Researcher: Which surface of the target, a DUF1311 domain-containing protein, does our nanobody cover?

Target: MKTISYTLLLSISLASNIAHAGHKEDCDRPEYAQQYATGFNGELNGALDKFKDQDKRYRTKLDGIKAALIKAGAWTDAEASVFMVKASMTDDDAKALEAERKKAASEFKVQLLSLDGIPMIAGGNKAAELRATCLLGPSAISKADVLYVAAERAWRLLESKVAAEAQVKNVSLP

Starting nanobody: QVQLVETGGGLVQPGGSLRLSCTASGFKGSIFLMTWYRQAPGKQRELVAVINRIFGRTNYTDSVRGRFTISRDNTKNMVYLQMNSLKPEDTAVYYCNVFGSDSWGQGTQVTVSS

Modelled complex:
């Protein structure tokens, strides 16, 4: 099982505390909407930080394996580049996961653009702004979580392909 | 707690310019959207401008578009409002705010009068 990290599972659980049954009705209560909206900026930043951390973690690991393969003479720089493109983009399984990641990224972007519009639609009515944030925020966080999982699957597939190549070439993983 | 401090208001002649500043503190991390509002005596608070910290997008209410410019300093959680070609109808207390917060500063008075 390509497992979602324990940290990701906790993040999904915390984000979902806003999306219970009855949440949309609760957003009509000013105190509830305000409490949700007060936390939303932090939750969005947390999701964005997780994308950066995920990207850094996998790039660091894969760069390490790539460097080991090159140092051992198993790859030239050109061979590394060709392999990585094939393993991440042109193999059928990689293409399928990349398509899923791109779809999730597009859907998340749509949610962020919807949030962008809230202050203009509310027109200076802060209660309306907080209510709209309460109503639209959970979908944005949910789409961020879907994107994280899709990216994780794509990264783990790439990692497994590079690790298998290192094993075939008798190069120790770092 | 969230704290917002507006500065830069004053009395100007029609056609004049002012630059407002807002410092936001009490946040952990980046602020997604920062906004300027204004409230004239006897009127409801209205949106003036919004800036997206992450995407850098800006938007304006129609009455100020082309005359006012919102900008930000990403390193300091500061947002600015450059106001040019000021008109008497721009007279108001100007407030900054952050997305998802109902915390407010004291505002800064802008008076445009001949």
């Amino acid at each position: 099982m390509k497992t979602i990290s324990y940290t990701l599972l906790l993040s999904i659980s915390l984000a979902s505390n806003i999306a219970h049954a009855g949440h949309k009705e609760d957003c009509d209560r000013p105190e509830y909407a305000q409490q949700y909206a007060t936390g939303f900026n932090g939750e969005l930043n947390g999701a964005l930080d997780k994308f950066k951390d995920q990207d850094k973690r996998y790039r660091t690991k894969l760069d390490g394996i790539k460097a080991a393969l090159i140092k051992a003479g198993a790859w030239t720089d050109a061979e590394a580049s060709v392999f990585m493109v094939k393993a991440s983009m042109t193999d059928d399984d990689a293409k399928a996961l990349e398509a899923e990641r791109k779809k999730a990224a597009s859907e998340f972007k749509v949610q962020l653009l919807s949030l962008d519009g809230i202050p203009m639609i509310a027109g200076g009515n802060k209660a309306a702004e907080l209510r709209a944030t309460c109503l639209l925020g959970p979908s944005a966080i949910s789409k961020a979580d879907v994107l994280y999982v899709a990216a994780e699957r794509a990264w783990r597939l790439l990692e497994s392909k590079v690790a298998a190549e290192a094993q075939v070439k008798n190069v120790s993983l770092p | 707690q969230v704290q917002l401090v507006e500065t830069g208001g004053g009395l100007v002649q029609p056609g004049g310019s002012l630059r407002l500043s807002c410092t936001a503190s009490g946040f952990k991390g980046s602020i997604f959207l920062m906004t300027w509002y204004r409230q004239a005596p006897g009127k409801q608070r209205e949106l003036v401008a919004v800036i997206n910290r992450i995407f850098g997008r800006t938007n304006y209410t129609d009455s100020v578009r082309g005359r006012f410019t919102i900008s930000r300093d990403n390193t300091k959680n500061m947002v600015y409002l450059q106001m040019n070609s000021l008109k008497p109808e721009d007279t108001a207390v100007y407030y900054c705010n952050v997305f998802g917060s109902d915390s407010w500063g004291q505002g800064t008075q802008v008076t445009v009068s001949s």

Modeller: A mostly helical face, mixing hydrophobic side chains with polar and charged ones. Numbering runs sequentially along each chain, not by an antibody scheme. Every structure and binding effect here is computed, not measured.

Researcher: In the binder's CDR3, N97 and the backbone of V98 hydrogen-bond to target K126. Should we expect N97E/V98D to improve binding?

Modeller: No, expect a large decline. No reliable bound arrangement emerges. Both acids would lie near target E129, so repulsion may outweigh attraction to K126.

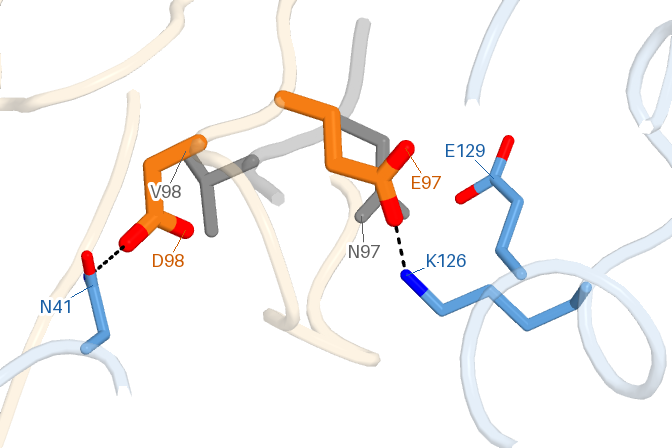
N97E/V98D near target N41, K126 and E129, with old side chains gray, new ones orange and target residues blue. Here and below, any dashes link polar atoms that lie close in one sampled model; the text counts only contacts that most of the models share.

Researcher: In CDR1, G29 grazes target N45; in CDR3, F99 rests against target F40, I118, P119, E129 and T133. Is G29H/F99Y tolerated?

Modeller: No, predicted affinity drops. H29 meets target G42 and N45. Y99 hydrogen-bonds to T133 but leaves I118 and P119, possibly a poor trade.

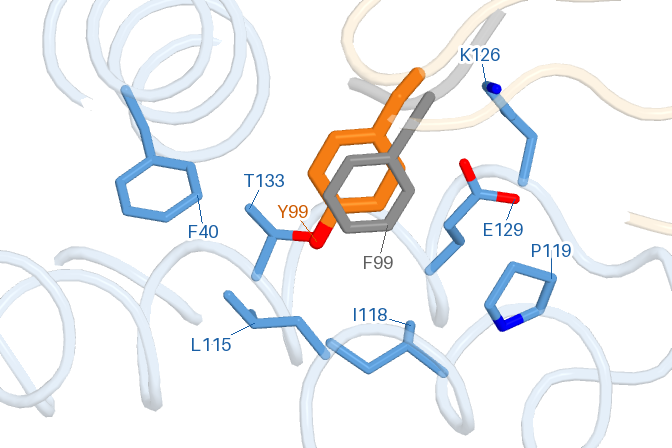
F99Y beside target F40, I118, P119 and T133.

Researcher: CDR1's L33 lies against target D116 and P119. Categorise L33D/V98M, which also replaces the valine whose backbone binds K126.

Modeller: Affinity-reducing, by prediction. M98 hardly reaches K126, and D33 puts negative charge beside D116, where repulsion is likely.

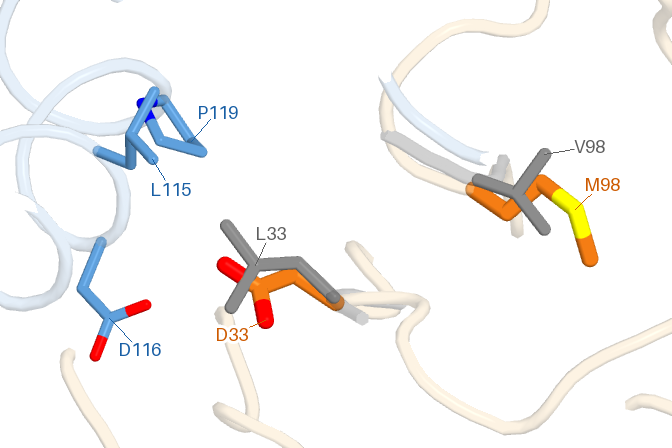
L33D/V98M with target L115, D116 and P119.

Researcher: CDR1's I31 only brushes target N41. Is I31P/F99L, which also replaces the ring against F40, deleterious?

Modeller: No, it is predicted to be advantageous and becomes the current lead. P31 still just brushes N41. L99 keeps I118 and E129 and gains a backbone hydrogen bond to N41. Leucine may fit better, though proline could help by stiffening CDR1.

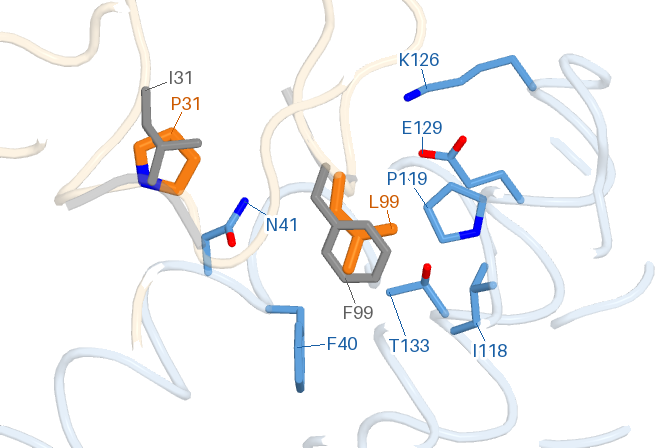
F99L/I31P near target F40, N41, I118 and E129.

Researcher: CDR2's N59 contacts target M120, while CDR3's G100 skims target A37, T38, K126, E129 and L130. True or false: N59G/G100K would favor binding.

Modeller: False; it is predicted to disfavor binding strongly. No dependable complex is modelled. Lysine may not fit glycine's narrow space, and G59 has no side chain to offer M120.

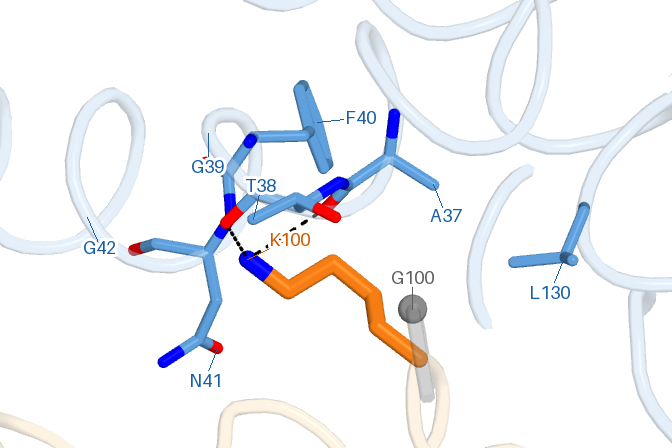
G100K among target A37, T38, N41 and L130.

Researcher: CDR1's S30 bonds to target N45 through its backbone, and L99 touches N41, I118 and E129. Does S30T/L99F do anything?

Modeller: Yes, it weakens predicted binding. T30 keeps its bond. F99 regains its broad packing but lacks the N41 bond, again suggesting leucine suits this spot.

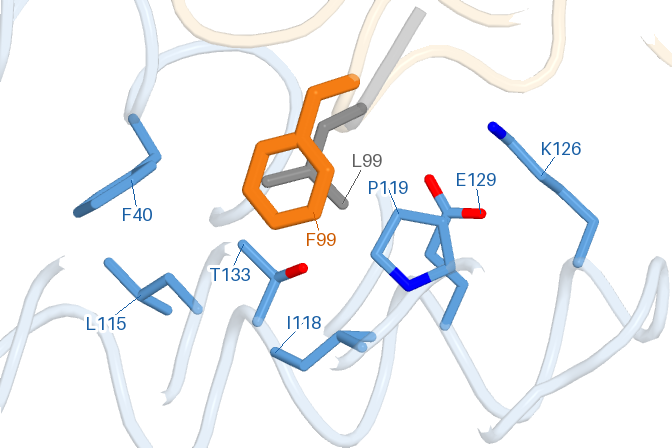
L99F beside target F40, I118, P119 and T133.

Researcher: Should we expect improvement from L33Q/L99Y, replacing the leucines against target P119 and I118?

Modeller: No, expect a steep decline. Q33 hydrogen-bonds to the target backbone at L115 and D116, and Y99 to T133, but Y99 leaves I118. Polar bonds apparently fail to replace hydrophobic packing here.

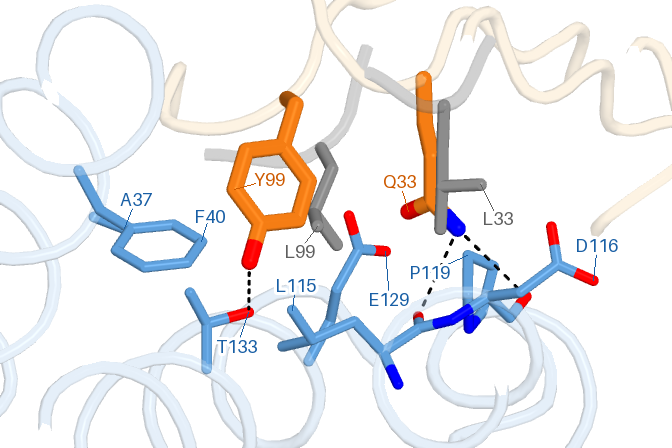
L99Y/L33Q with target F40, L115, D116 and T133.

Researcher: S30 and CDR3's S101 make backbone bonds to target N45 and K126, respectively. Is S30P/S101L tolerated?

Modeller: Yes, predicted affinity even improves, making this the current lead. Both bonds persist, P30 adds one to target N41, and binder N97 and G100 bond to K126 and E129. The loops may be better seated, though neither swap is isolated.

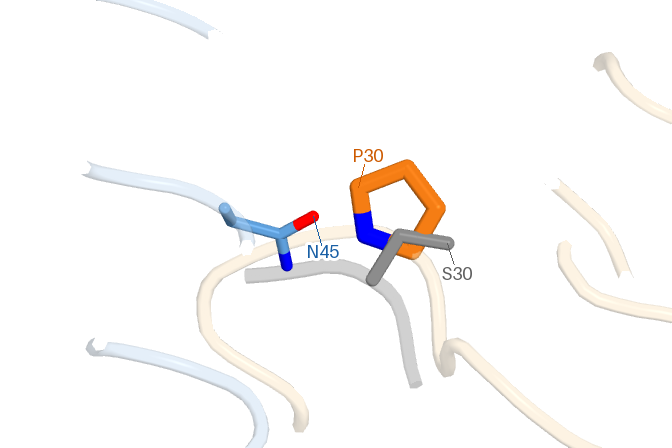
S30P next to target N45.

Researcher: CDR2's F55 covers target K109, L112 and L113, and L101's backbone holds K126. Categorise F55L/L101S.

Modeller: Affinity-neutral in the model, so the lead stands. L55 retains L112 and L113, and S101 keeps the backbone bond. Neither the ring nor L101's side chain seems essential.

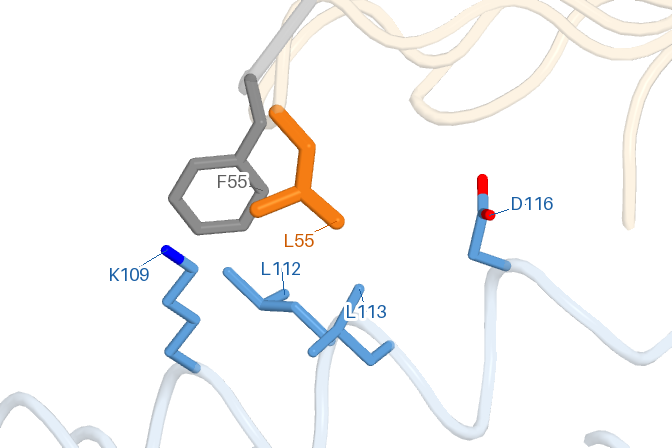
F55L against target K109, L112 and L113.

Researcher: L99 now nestles against target F40, I118 and E129, and L101 binds K126. Is L99H/L101Y deleterious?

Modeller: Yes, the prediction is deleterious. Y101 reaches target T38. H99 hydrogen-bonds to N41, E129 and T133 but abandons F40 and I118, probably the more valuable partners.

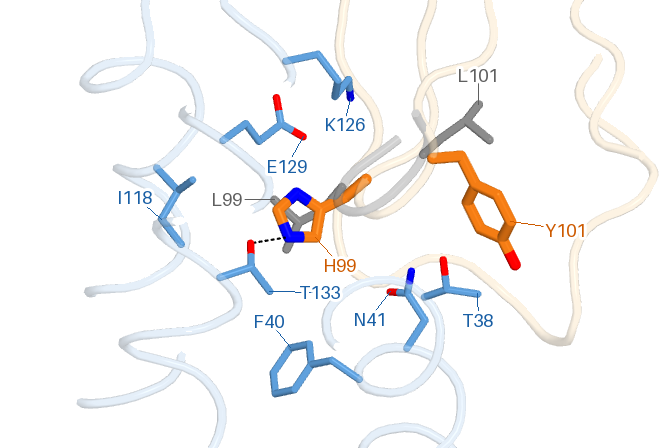
L99H/L101Y near target T38, F40, E129 and T133.

Researcher: CDR2's N52 hydrogen-bonds to target D116, and F55 covers L112 and L113. True or false: N52K/F55S would favor binding.

Modeller: False; predicted binding is much weaker. K52 forms a salt bridge with D116 but sits near the binder's own positive R53, and S55 makes no lasting contact. Lost packing and repulsion could both contribute.

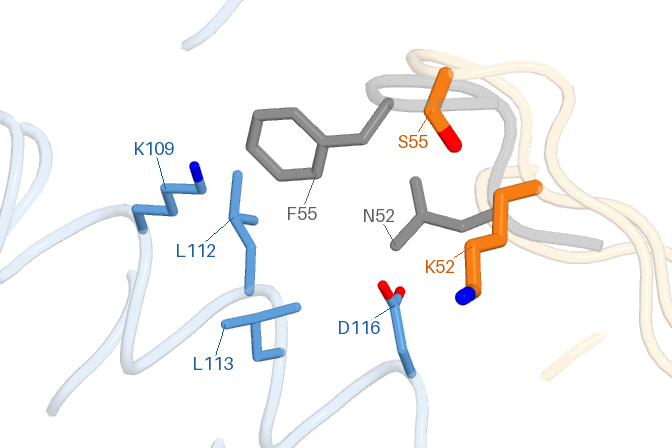
N52K/F55S with target L112, L113 and D116.

Researcher: L33 touches target D116 and P119; CDR3's D102 bonds to target Q34 and touches L130. Does L33I/D102E change anything?

Modeller: Not really, it is predicted to be neutral and is not kept. I33 shifts to target L115, and E102 still bonds to Q34. Preserving each side chain's character seems sufficient.

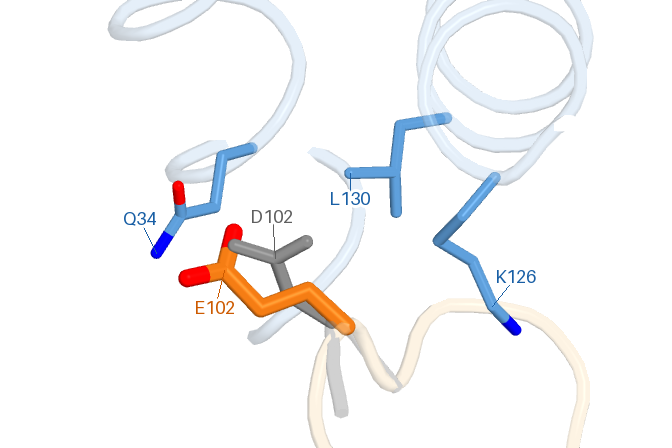
D102E near target Q34, K126 and L130.

Researcher: The backbones of G100 and L101 bind target E129 and K126. Should we expect G100T/L101T to help?

Modeller: No, expect a decline. T101 keeps its bond, while T100 meets target A37 and loses E129. A side chain at 100 may displace the loop.

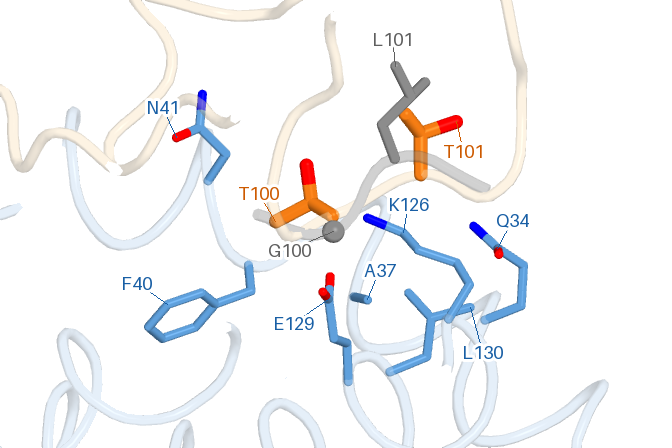
G100T/L101T among target A37, K126 and E129.

Researcher: Is F55L/L101T tolerated, again at the residues touching target K109, L112, L113 and K126?

Modeller: Yes, with predicted affinity about unchanged; the lead stays. L55 holds both target leucines, and T101 holds K126. That points to G100T as the previous step's likely problem.

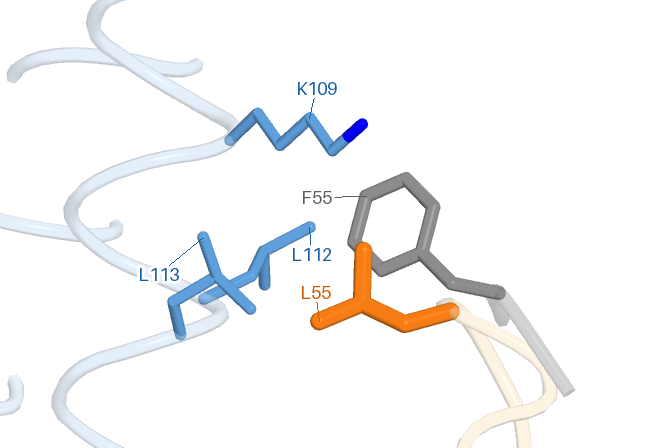
F55L beside target K109, L112 and L113.

Researcher: CDR2's R53 hydrogen-bonds to target N45, and L99 contacts F40, I118 and E129. Categorise R53I/L99T.

Modeller: Predicted to be affinity-reducing. I53 has no stable target contact, and T99 engages only N41. Threonine is probably too small and polar to replace leucine.

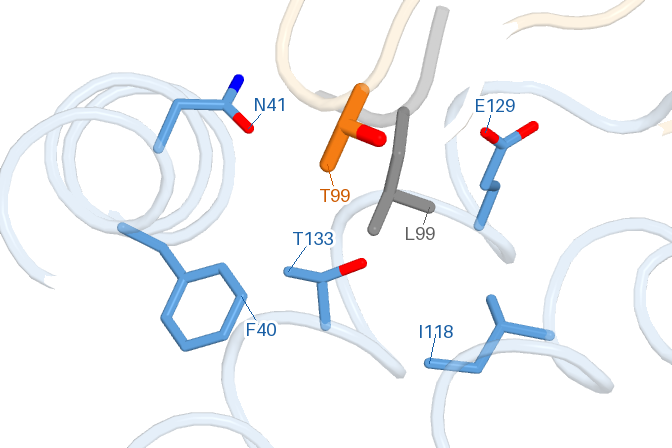
L99T near target F40, N41 and I118.

Researcher: P30's backbone binds target N41 and N45, and R53 also binds N45. Is P30I/R53M deleterious?

Modeller: No, it is predicted to be advantageous and becomes the current lead. I30 keeps only the N45 bond, and M53 makes no persistent contact. Elsewhere, binder F32 reaches F40, N59 meets M120 and L99 bonds to N41. The swapped residues' own contacts don't explain the gain.

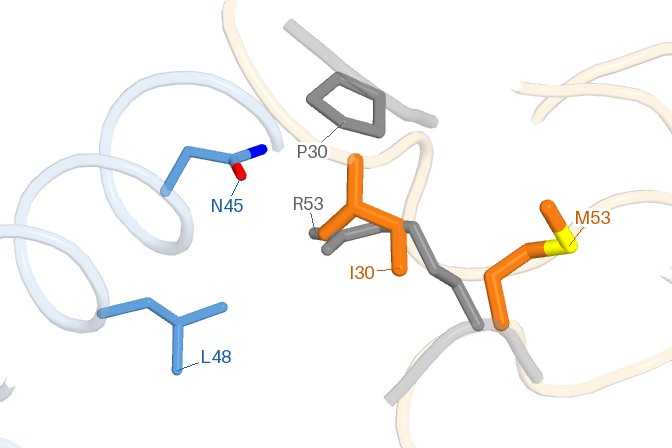
P30I/R53M near target N45 and L48.

Researcher: Which design is best overall, and what does this target want?

Modeller: That last lead, carrying S30I/I31P/R53M/F99L/S101L. It is predicted to bind far better than the start, with a confidently modelled interface.

Final nanobody: QVQLVETGGGLVQPGGSLRLSCTASGFKGIPFLMTWYRQAPGKQRELVAVINMIFGRTNYTDSVRGRFTISRDNTKNMVYLQMNSLKPEDTAVYYCNVLGLDSWGQGTQVTVSS

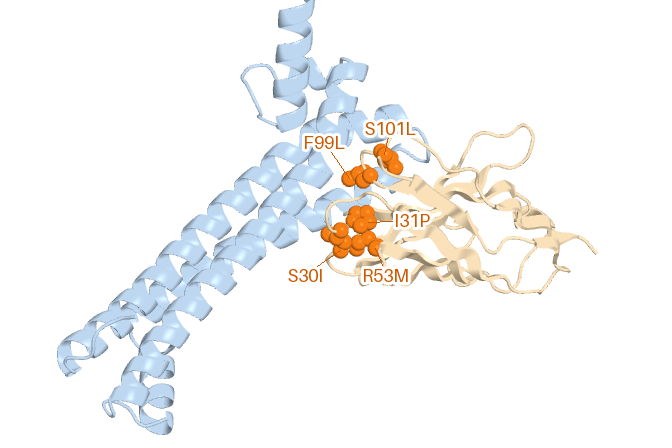
The final complex, target pale blue and binder pale orange, with side chains that differ from the start as orange spheres.

Modeller: The predictions favor hydrophobic side chains at the centre: leucine at binder 99 against target I118, leucine or isoleucine at 33 near L115 and P119, and phenylalanine or leucine at 55 over L112 and L113. Binder F32 on target F40 and L44, and L47 and V50 on P119 and M120, extend this packing, though they are never varied.

Around that, the predictions favor keeping glycine at binder 100, N52 and R57 against target D116, and backbone bonds from 30 to N45 and from 98 and 101 to K126. Position 101 accepts leucine, serine or threonine. Judging from paired swaps, they disfavor acids at 33, 97 and 98, bulk at 100, and polar replacements at 33, 55 or 99, even those that add hydrogen bonds.